This site on a SpoVG family protein from an unclassified Hydrogenobaculum poses a mixed chemical problem: its strands interleave charged and hydrophobic side chains, beside a leucine-rich helix and tail. A binder must cover the nonpolar patches without stranding the charges.

Target sequence: MNVYIEKFYSFEVDYRNYRVLGYVDVKLENAVRLKYIKVLQNKLDNSVFLQMPTCKDSKKPFFELLDQNITEYIKQNVLKMLSENL

Starting nanobody: QVQLVESGGGVVQTGDSLMLSCTVSGHISGVSIMGWFRQTPRKQREFVAAIRRFLPMTIYGNSVKGRFTVSRDNAKNMVYLRMNSLKPEDTAVYFCAVRRSGTGRFRELSGVSYWGQGTQVTVSS

All structures and binding outcomes here are computed, not measured. Numbering is sequential along each chain, not by an antibody scheme. Residues belong to the binder unless assigned to the target. Each round changes the parent sequence, the best design so far.

## Round 1: Positions 57 and 106

Met57→Tyr changes a CDR2 residue lying against target Leu79, Leu82 and Ser83; Phe106→Met changes a CDR3 residue that packs on target Leu86 and forms backbone hydrogen bonds with the tail.

The variant is predicted to bind better and becomes the parent sequence. Tyr57 covers target Leu82 and Ser83, Leu55 takes over target Leu79, and Ser101 reaches target Ser10. Met106 loses the hydrogen bonds. Repacking along the helix may help, but neither change is isolated.

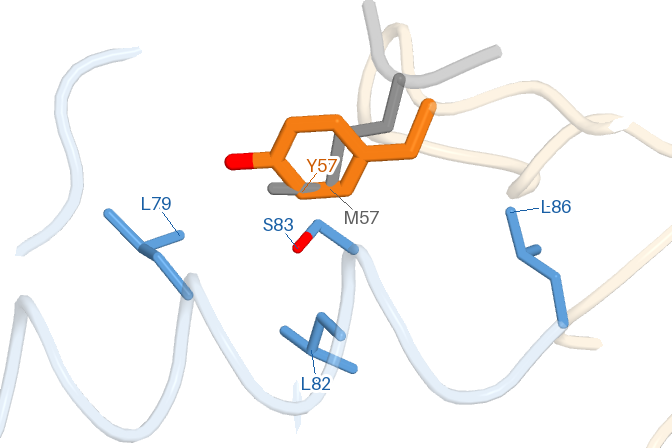
Met57→Tyr near target Leu79, Leu82 and Ser83, with the old side chain gray, the new orange and target residues blue. Only one of the repeated predictions is pictured each time, with dashes for its possible hydrogen bonds; a bond that most other predictions lack is treated as absent in the text.

## Round 2: Positions 33, 53 and 57

The changes are Ile33→Met, Arg53→Glu and Tyr57→Thr. Ile33 contacts target Leu86, Arg53 hydrogen-bonds to the target's Glu12 backbone, and Tyr57 covers the helix.

Applied to the parent sequence, they are predicted to disfavor binding strongly. No reliable complex emerges. One possible cause is repulsion between Glu53 and target Glu12 and Asp14.

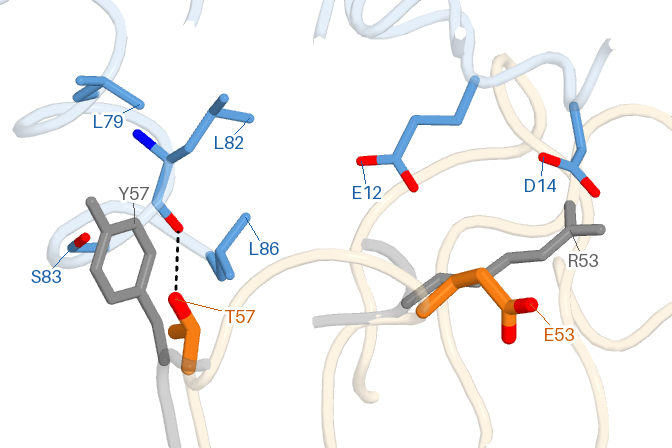
Tyr57→Thr and Arg53→Glu with target Glu12, Asp14, Leu82 and Ser83.

## Round 3: Positions 53 and 55

Arg53→Tyr replaces that same hydrogen-bond donor, and Leu55→Ser replaces a side chain resting on target Leu79 and Leu82.

The computed verdict is greatly reduced binding, with no dependable placement. Losing a positive charge near acids, or hydrophobic cover over leucines, could each contribute.

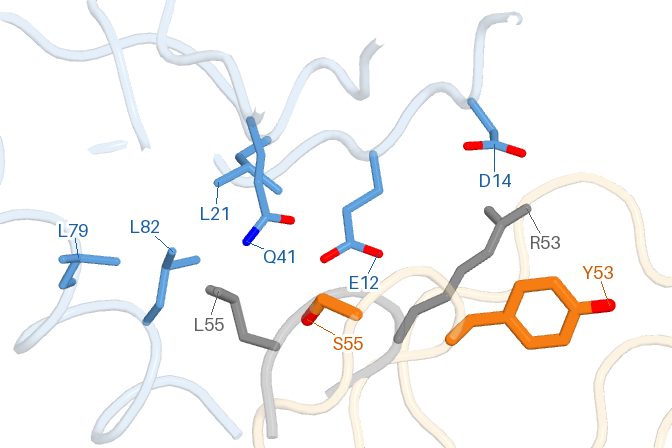
Leu55→Ser and Arg53→Tyr with target Glu12, Asp14, Leu79 and Leu82.

## Round 4: Positions 30 and 54

Gly30→Asp alters a CDR1 residue paired backbone to backbone with target Glu12. Phe54→Leu replaces a ring spanning target Glu12, Val13, Asp14, Arg19 and Leu21.

The variant is expected to bind far less tightly than the parent sequence. Asp30 loses the pairing, and Leu54 retains only the three charged neighbors. Leucine probably cannot match the ring's broad coverage.

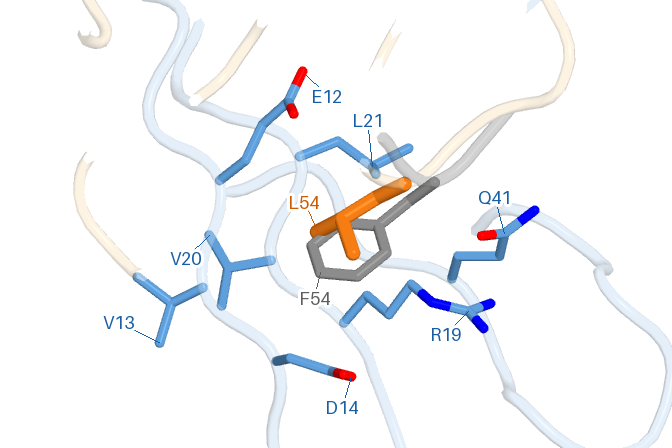
Phe54→Leu among target Glu12, Val13, Asp14, Arg19 and Leu21.

## Round 5: Positions 30, 52 and 101

Gly30→Val comes with Arg52→Tyr and Ser101→Trp. Gly30 pairs with target Glu12, while Arg52 salt-bridges it and hydrogen-bonds to the target backbone at Leu82 and Asn85. Ser101 hydrogen-bonds to target Ser10 and Phe11.

This variant is dropped, with far worse predicted binding. Tyr52 still holds target Leu82 but cannot form the salt bridge, and Trp101 lies against target Glu12. Valine, like aspartate, loses the pairing at 30, suggesting little room for a side chain.

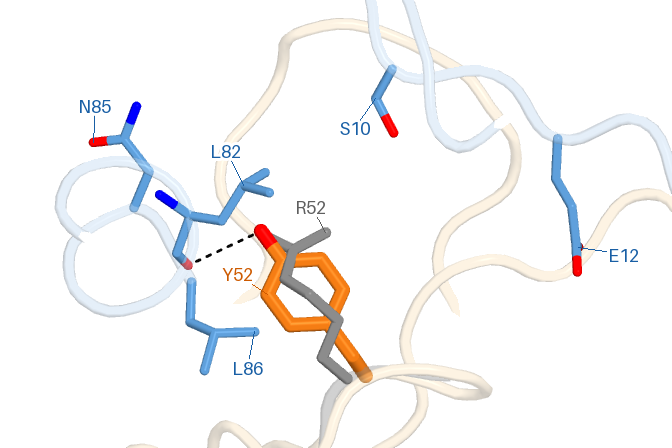
Arg52→Tyr with target Glu12, Leu82, Asn85 and Leu86.

## Round 6: Positions 29 and 100

Ser29→Asp changes a residue grazing target Phe11, Glu12 and Val13; Arg100→Lys changes one without lasting target contact.

Modelled recognition improves, and both changes enter the parent sequence. Asp29 settles against target Val13, while Lys100 stays uninvolved. That added contact may help, though it hardly explains why an acid would suit here.

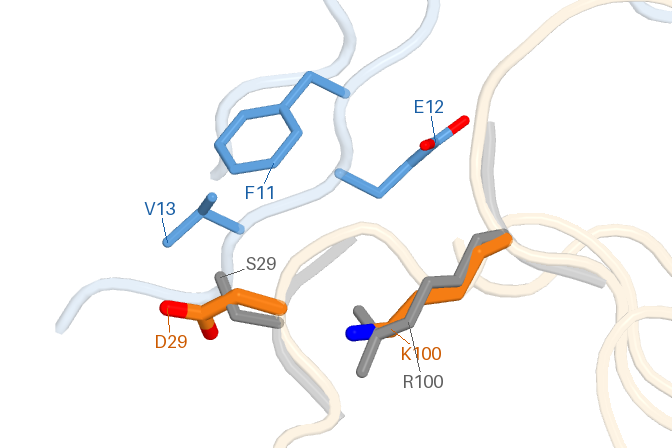
Ser29→Asp and Arg100→Lys, with target Phe11, Glu12 and Val13.

## Round 7: Positions 105 and 106

Arg105→Pro and Met106→Phe alter CDR3 beside target Leu86, which Arg105 packs against and Met106 only brushes.

The variant is expected to be much less able to bind. Both new residues merely skim target Leu86, and Ser101 releases target Ser10. Proline's restricted backbone may reshape the loop, although phenylalanine could share the blame.

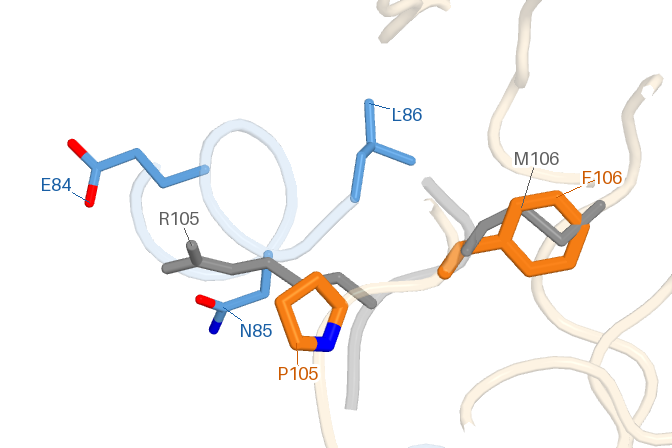
Arg105→Pro and Met106→Phe near target Asn85 and Leu86.

## Round 8: Positions 32, 54 and 107

The changes are Ser32→Lys, Phe54→Glu and Arg107→Trp. Ser32 contacts target Glu12, Phe54 covers the strands, and Arg107 lightly touches target Leu86.

Together they are predicted to disfavor binding heavily, leaving no trustworthy pose. Glu54 would put an acid between target Glu12 and Asp14 while removing the ring, a plausible double penalty.

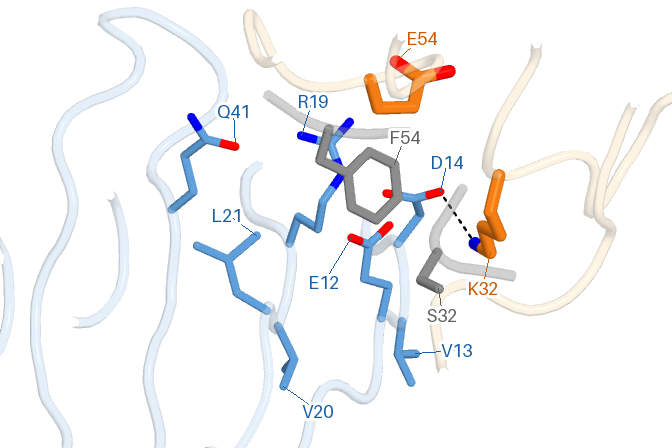
Phe54→Glu and Ser32→Lys with target Glu12, Asp14, Arg19 and Leu21.

## Round 9: Positions 28 and 52

Ile28→His changes a marginal neighbor of target Glu12, and Arg52→Glu reverses the charge of its salt-bridge partner.

The modelled verdict is sharply reduced binding, and the binder's position becomes uncertain. Attraction to target Glu12 presumably turns into repulsion, though histidine's share is unknown.

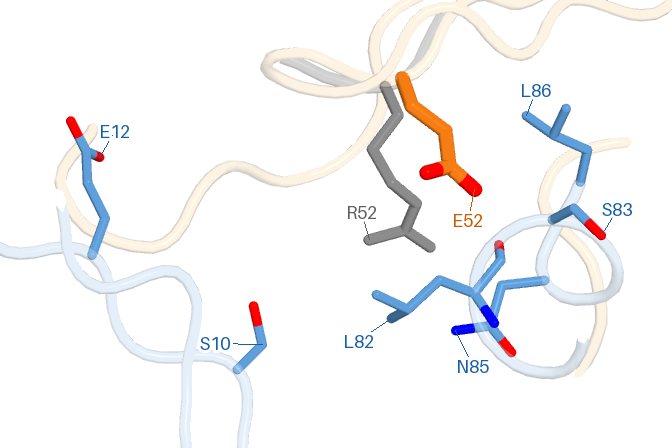
Arg52→Glu with target Glu12, Leu82 and Asn85.

## Round 10: Positions 59, 102 and 107

Ile59→Val, Gly102→Val and Arg107→Gln come together. Ile59 rests on target Leu86, Arg107 grazes it, and Gly102 has no stable contact.

The prediction is that this variant should bind less tightly than the parent sequence. Val59 keeps its contact and Gln107 hydrogen-bonds to the target's Leu86 backbone, but Ser101 and Arg105 lose contacts. Val102, just reaching target Ser10, may disturb CDR3.

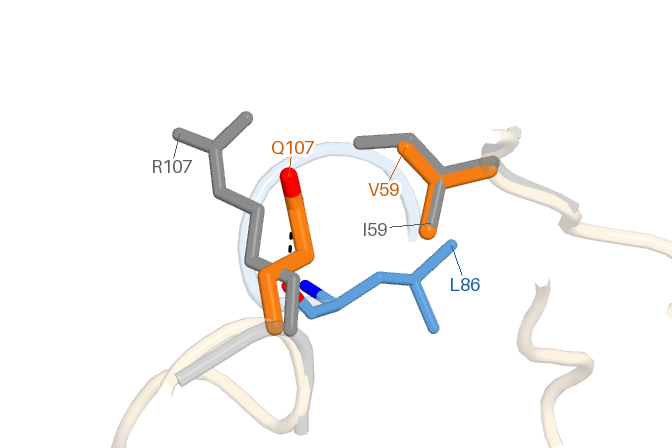
Ile59→Val and Arg107→Gln beside target Leu86.

## Round 11: Positions 32, 99 and 108

Ser32→Gly removes a side chain touching target Glu12. Arg99→Gln and Glu108→Asp change CDR3 residues without persistent target contacts.

This variant is kept as the parent sequence, with better predicted binding. Gly32 hardly meets target Glu12, Arg52 regains its starting contact with target Leu86, and Ser101 leaves target Ser10. Positions 99 and 108 remain uninvolved, and the contacts do not clearly explain the gain.

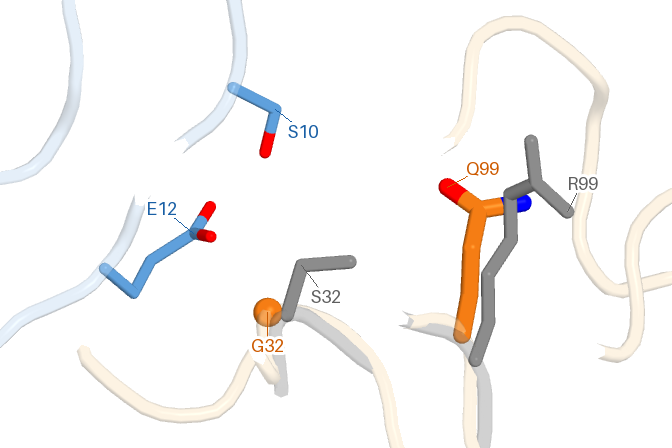
Ser32→Gly and Arg99→Gln, with target Ser10 and Glu12.

## Round 12: Positions 32, 58 and 107

The changes are Gly32→Tyr, Thr58→Val and Arg107→Asp. Gly32 skims target Glu12 and Thr58 skims target Leu86, which Arg107 now packs against and hydrogen-bonds.

Predicted recognition is poorer than in the parent sequence. Tyr32 covers target Ser10 and Glu12, Val58 loses contact, and Asp107 hydrogen-bonds to target Asn85. Arg52 trades its bonds to the helix and tail for target Ser10, suggesting an unhelpful shift toward the strand.

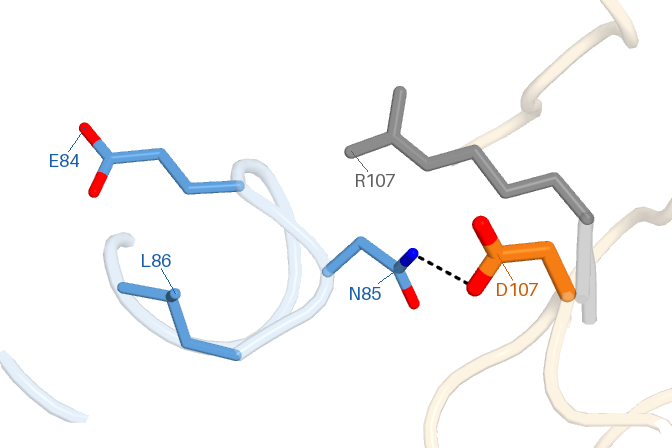
Arg107→Asp with target Glu84, Asn85 and Leu86.

## Round 13: Positions 32, 106 and 109

Gly32→Ser and Met106→Phe restore starting residues at light contacts with target Glu12 and Leu86, respectively. Leu109→Pro changes a residue with no regular target partner.

The variant is predicted to bind much more weakly. Ser32 packs on target Glu12 again, but Arg52 releases target Asn85 and Arg105 releases target Leu86. Phe106 remains peripheral; it or the proline may unsettle CDR3.

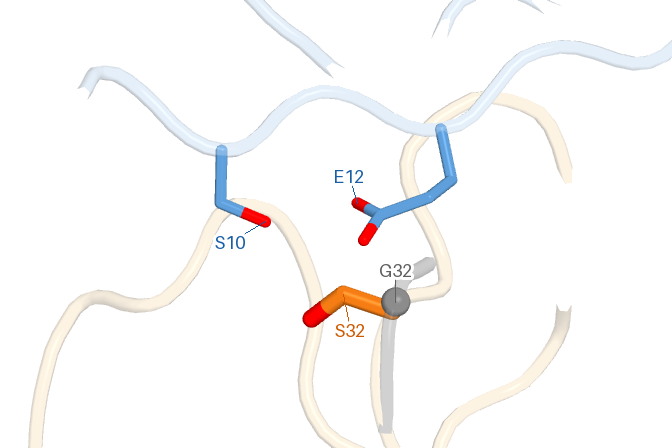
Gly32→Ser beside target Ser10 and Glu12.

## Round 14: Positions 32, 57 and 106

Gly32→Ser and Met106→Phe recur at those light contacts, now with Tyr57→Ile over target Leu82 and Ser83.

Applied to the parent sequence, the set is predicted to disfavor binding greatly. Ser32 hydrogen-bonds to target Ser10, and Ile57 and Phe106 both engage target Leu86. However, Arg52 loses target Asn85 and Leu55 loses target Leu79. Added contacts apparently do not guarantee a better fit.

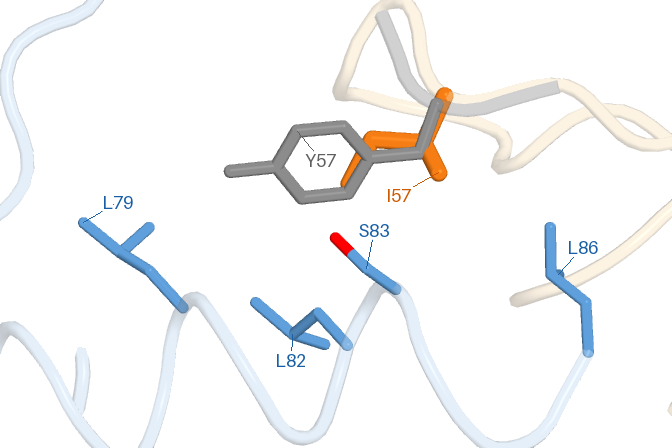
Tyr57→Ile with target Leu79, Leu82, Ser83 and Leu86.

## Round 15: Positions 52 and 54

Arg52→Asn shortens the residue linking target Glu12 to the helix and tail, and Phe54→His makes the ring over the strands polar.

The computed verdict is much reduced binding. Asn52 only grazes target Leu86. His54 hydrogen-bonds to target Glu12 but loses target Val13 and Asp14, and Asp29 and Gly30 detach. A neutral hydrogen bond seems a poor substitute for the salt bridge and broad packing.

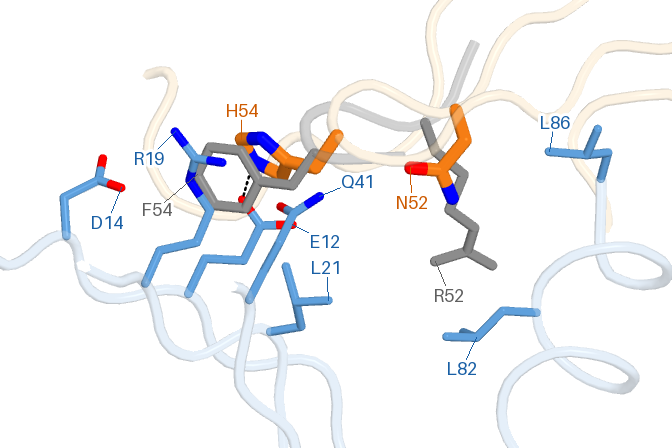
Phe54→His and Arg52→Asn with target Glu12, Arg19, Leu21 and Leu86.

## Round 16: Positions 29, 53 and 101

The changes are Asp29→Met, Arg53→Tyr and Ser101→Thr. Asp29 contacts target Val13, Arg53 brushes target Glu12 and Asp14, and Ser101 brushes target Ser10 and Phe11.

This variant is expected to bind far less tightly, and no convincing complex forms. Every variant lacking Arg53 behaves this way, hinting that its charge matters, though it is never changed alone.

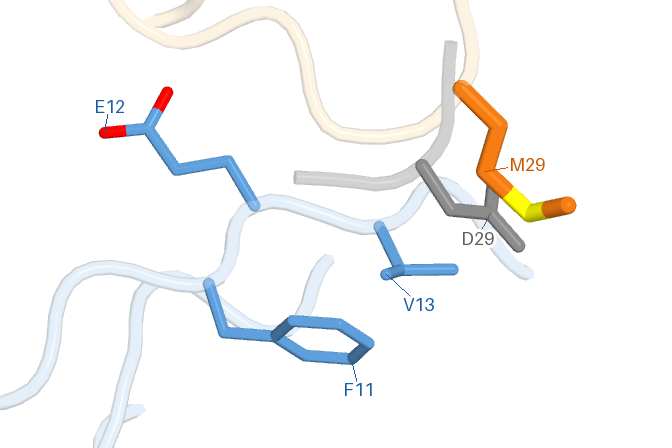
Asp29→Met with target Phe11, Glu12 and Val13.

## What the target asks of a binder

The best design comes from round 11 and carries Ser29→Asp, Ser32→Gly, Met57→Tyr, Arg99→Gln, Arg100→Lys, Phe106→Met and Glu108→Asp. It has a confidently modelled interface and far better predicted binding than the start.

Final sequence: QVQLVESGGGVVQTGDSLMLSCTVSGHIDGVGIMGWFRQTPRKQREFVAAIRRFLPYTIYGNSVKGRFTVSRDNAKNMVYLRMNSLKPEDTAVYFCAVQKSGTGRMRDLSGVSYWGQGTQVTVSS

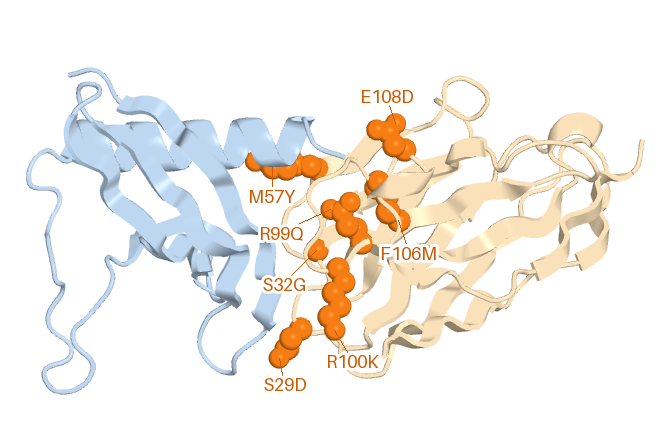
The whole final complex, with the target pale blue, the binder pale orange and side chains differing from the start as orange spheres.

Because changes always come in groups, individual preferences are inferences. The predictions favor a long, positive Arg52 linking target Glu12 to the helix and tail, Arg53 near the target's acids, and a nonpolar ring, Phe54, across the strands. They favor glycine at 30 for backbone pairing, glycine at 32, and Asp29 against target Val13. Leu55 and Tyr57 cover the helix, while Ile33, Ile59, Arg105 and Arg107 surround target Leu86.

The predictions argue against acids at 52 through 54, smaller side chains at 54 and 55, proline at 105 or 109, and a return to Phe106. Above all, they disfavor new contacts gained at the expense of Arg52's hold on both parts of the site.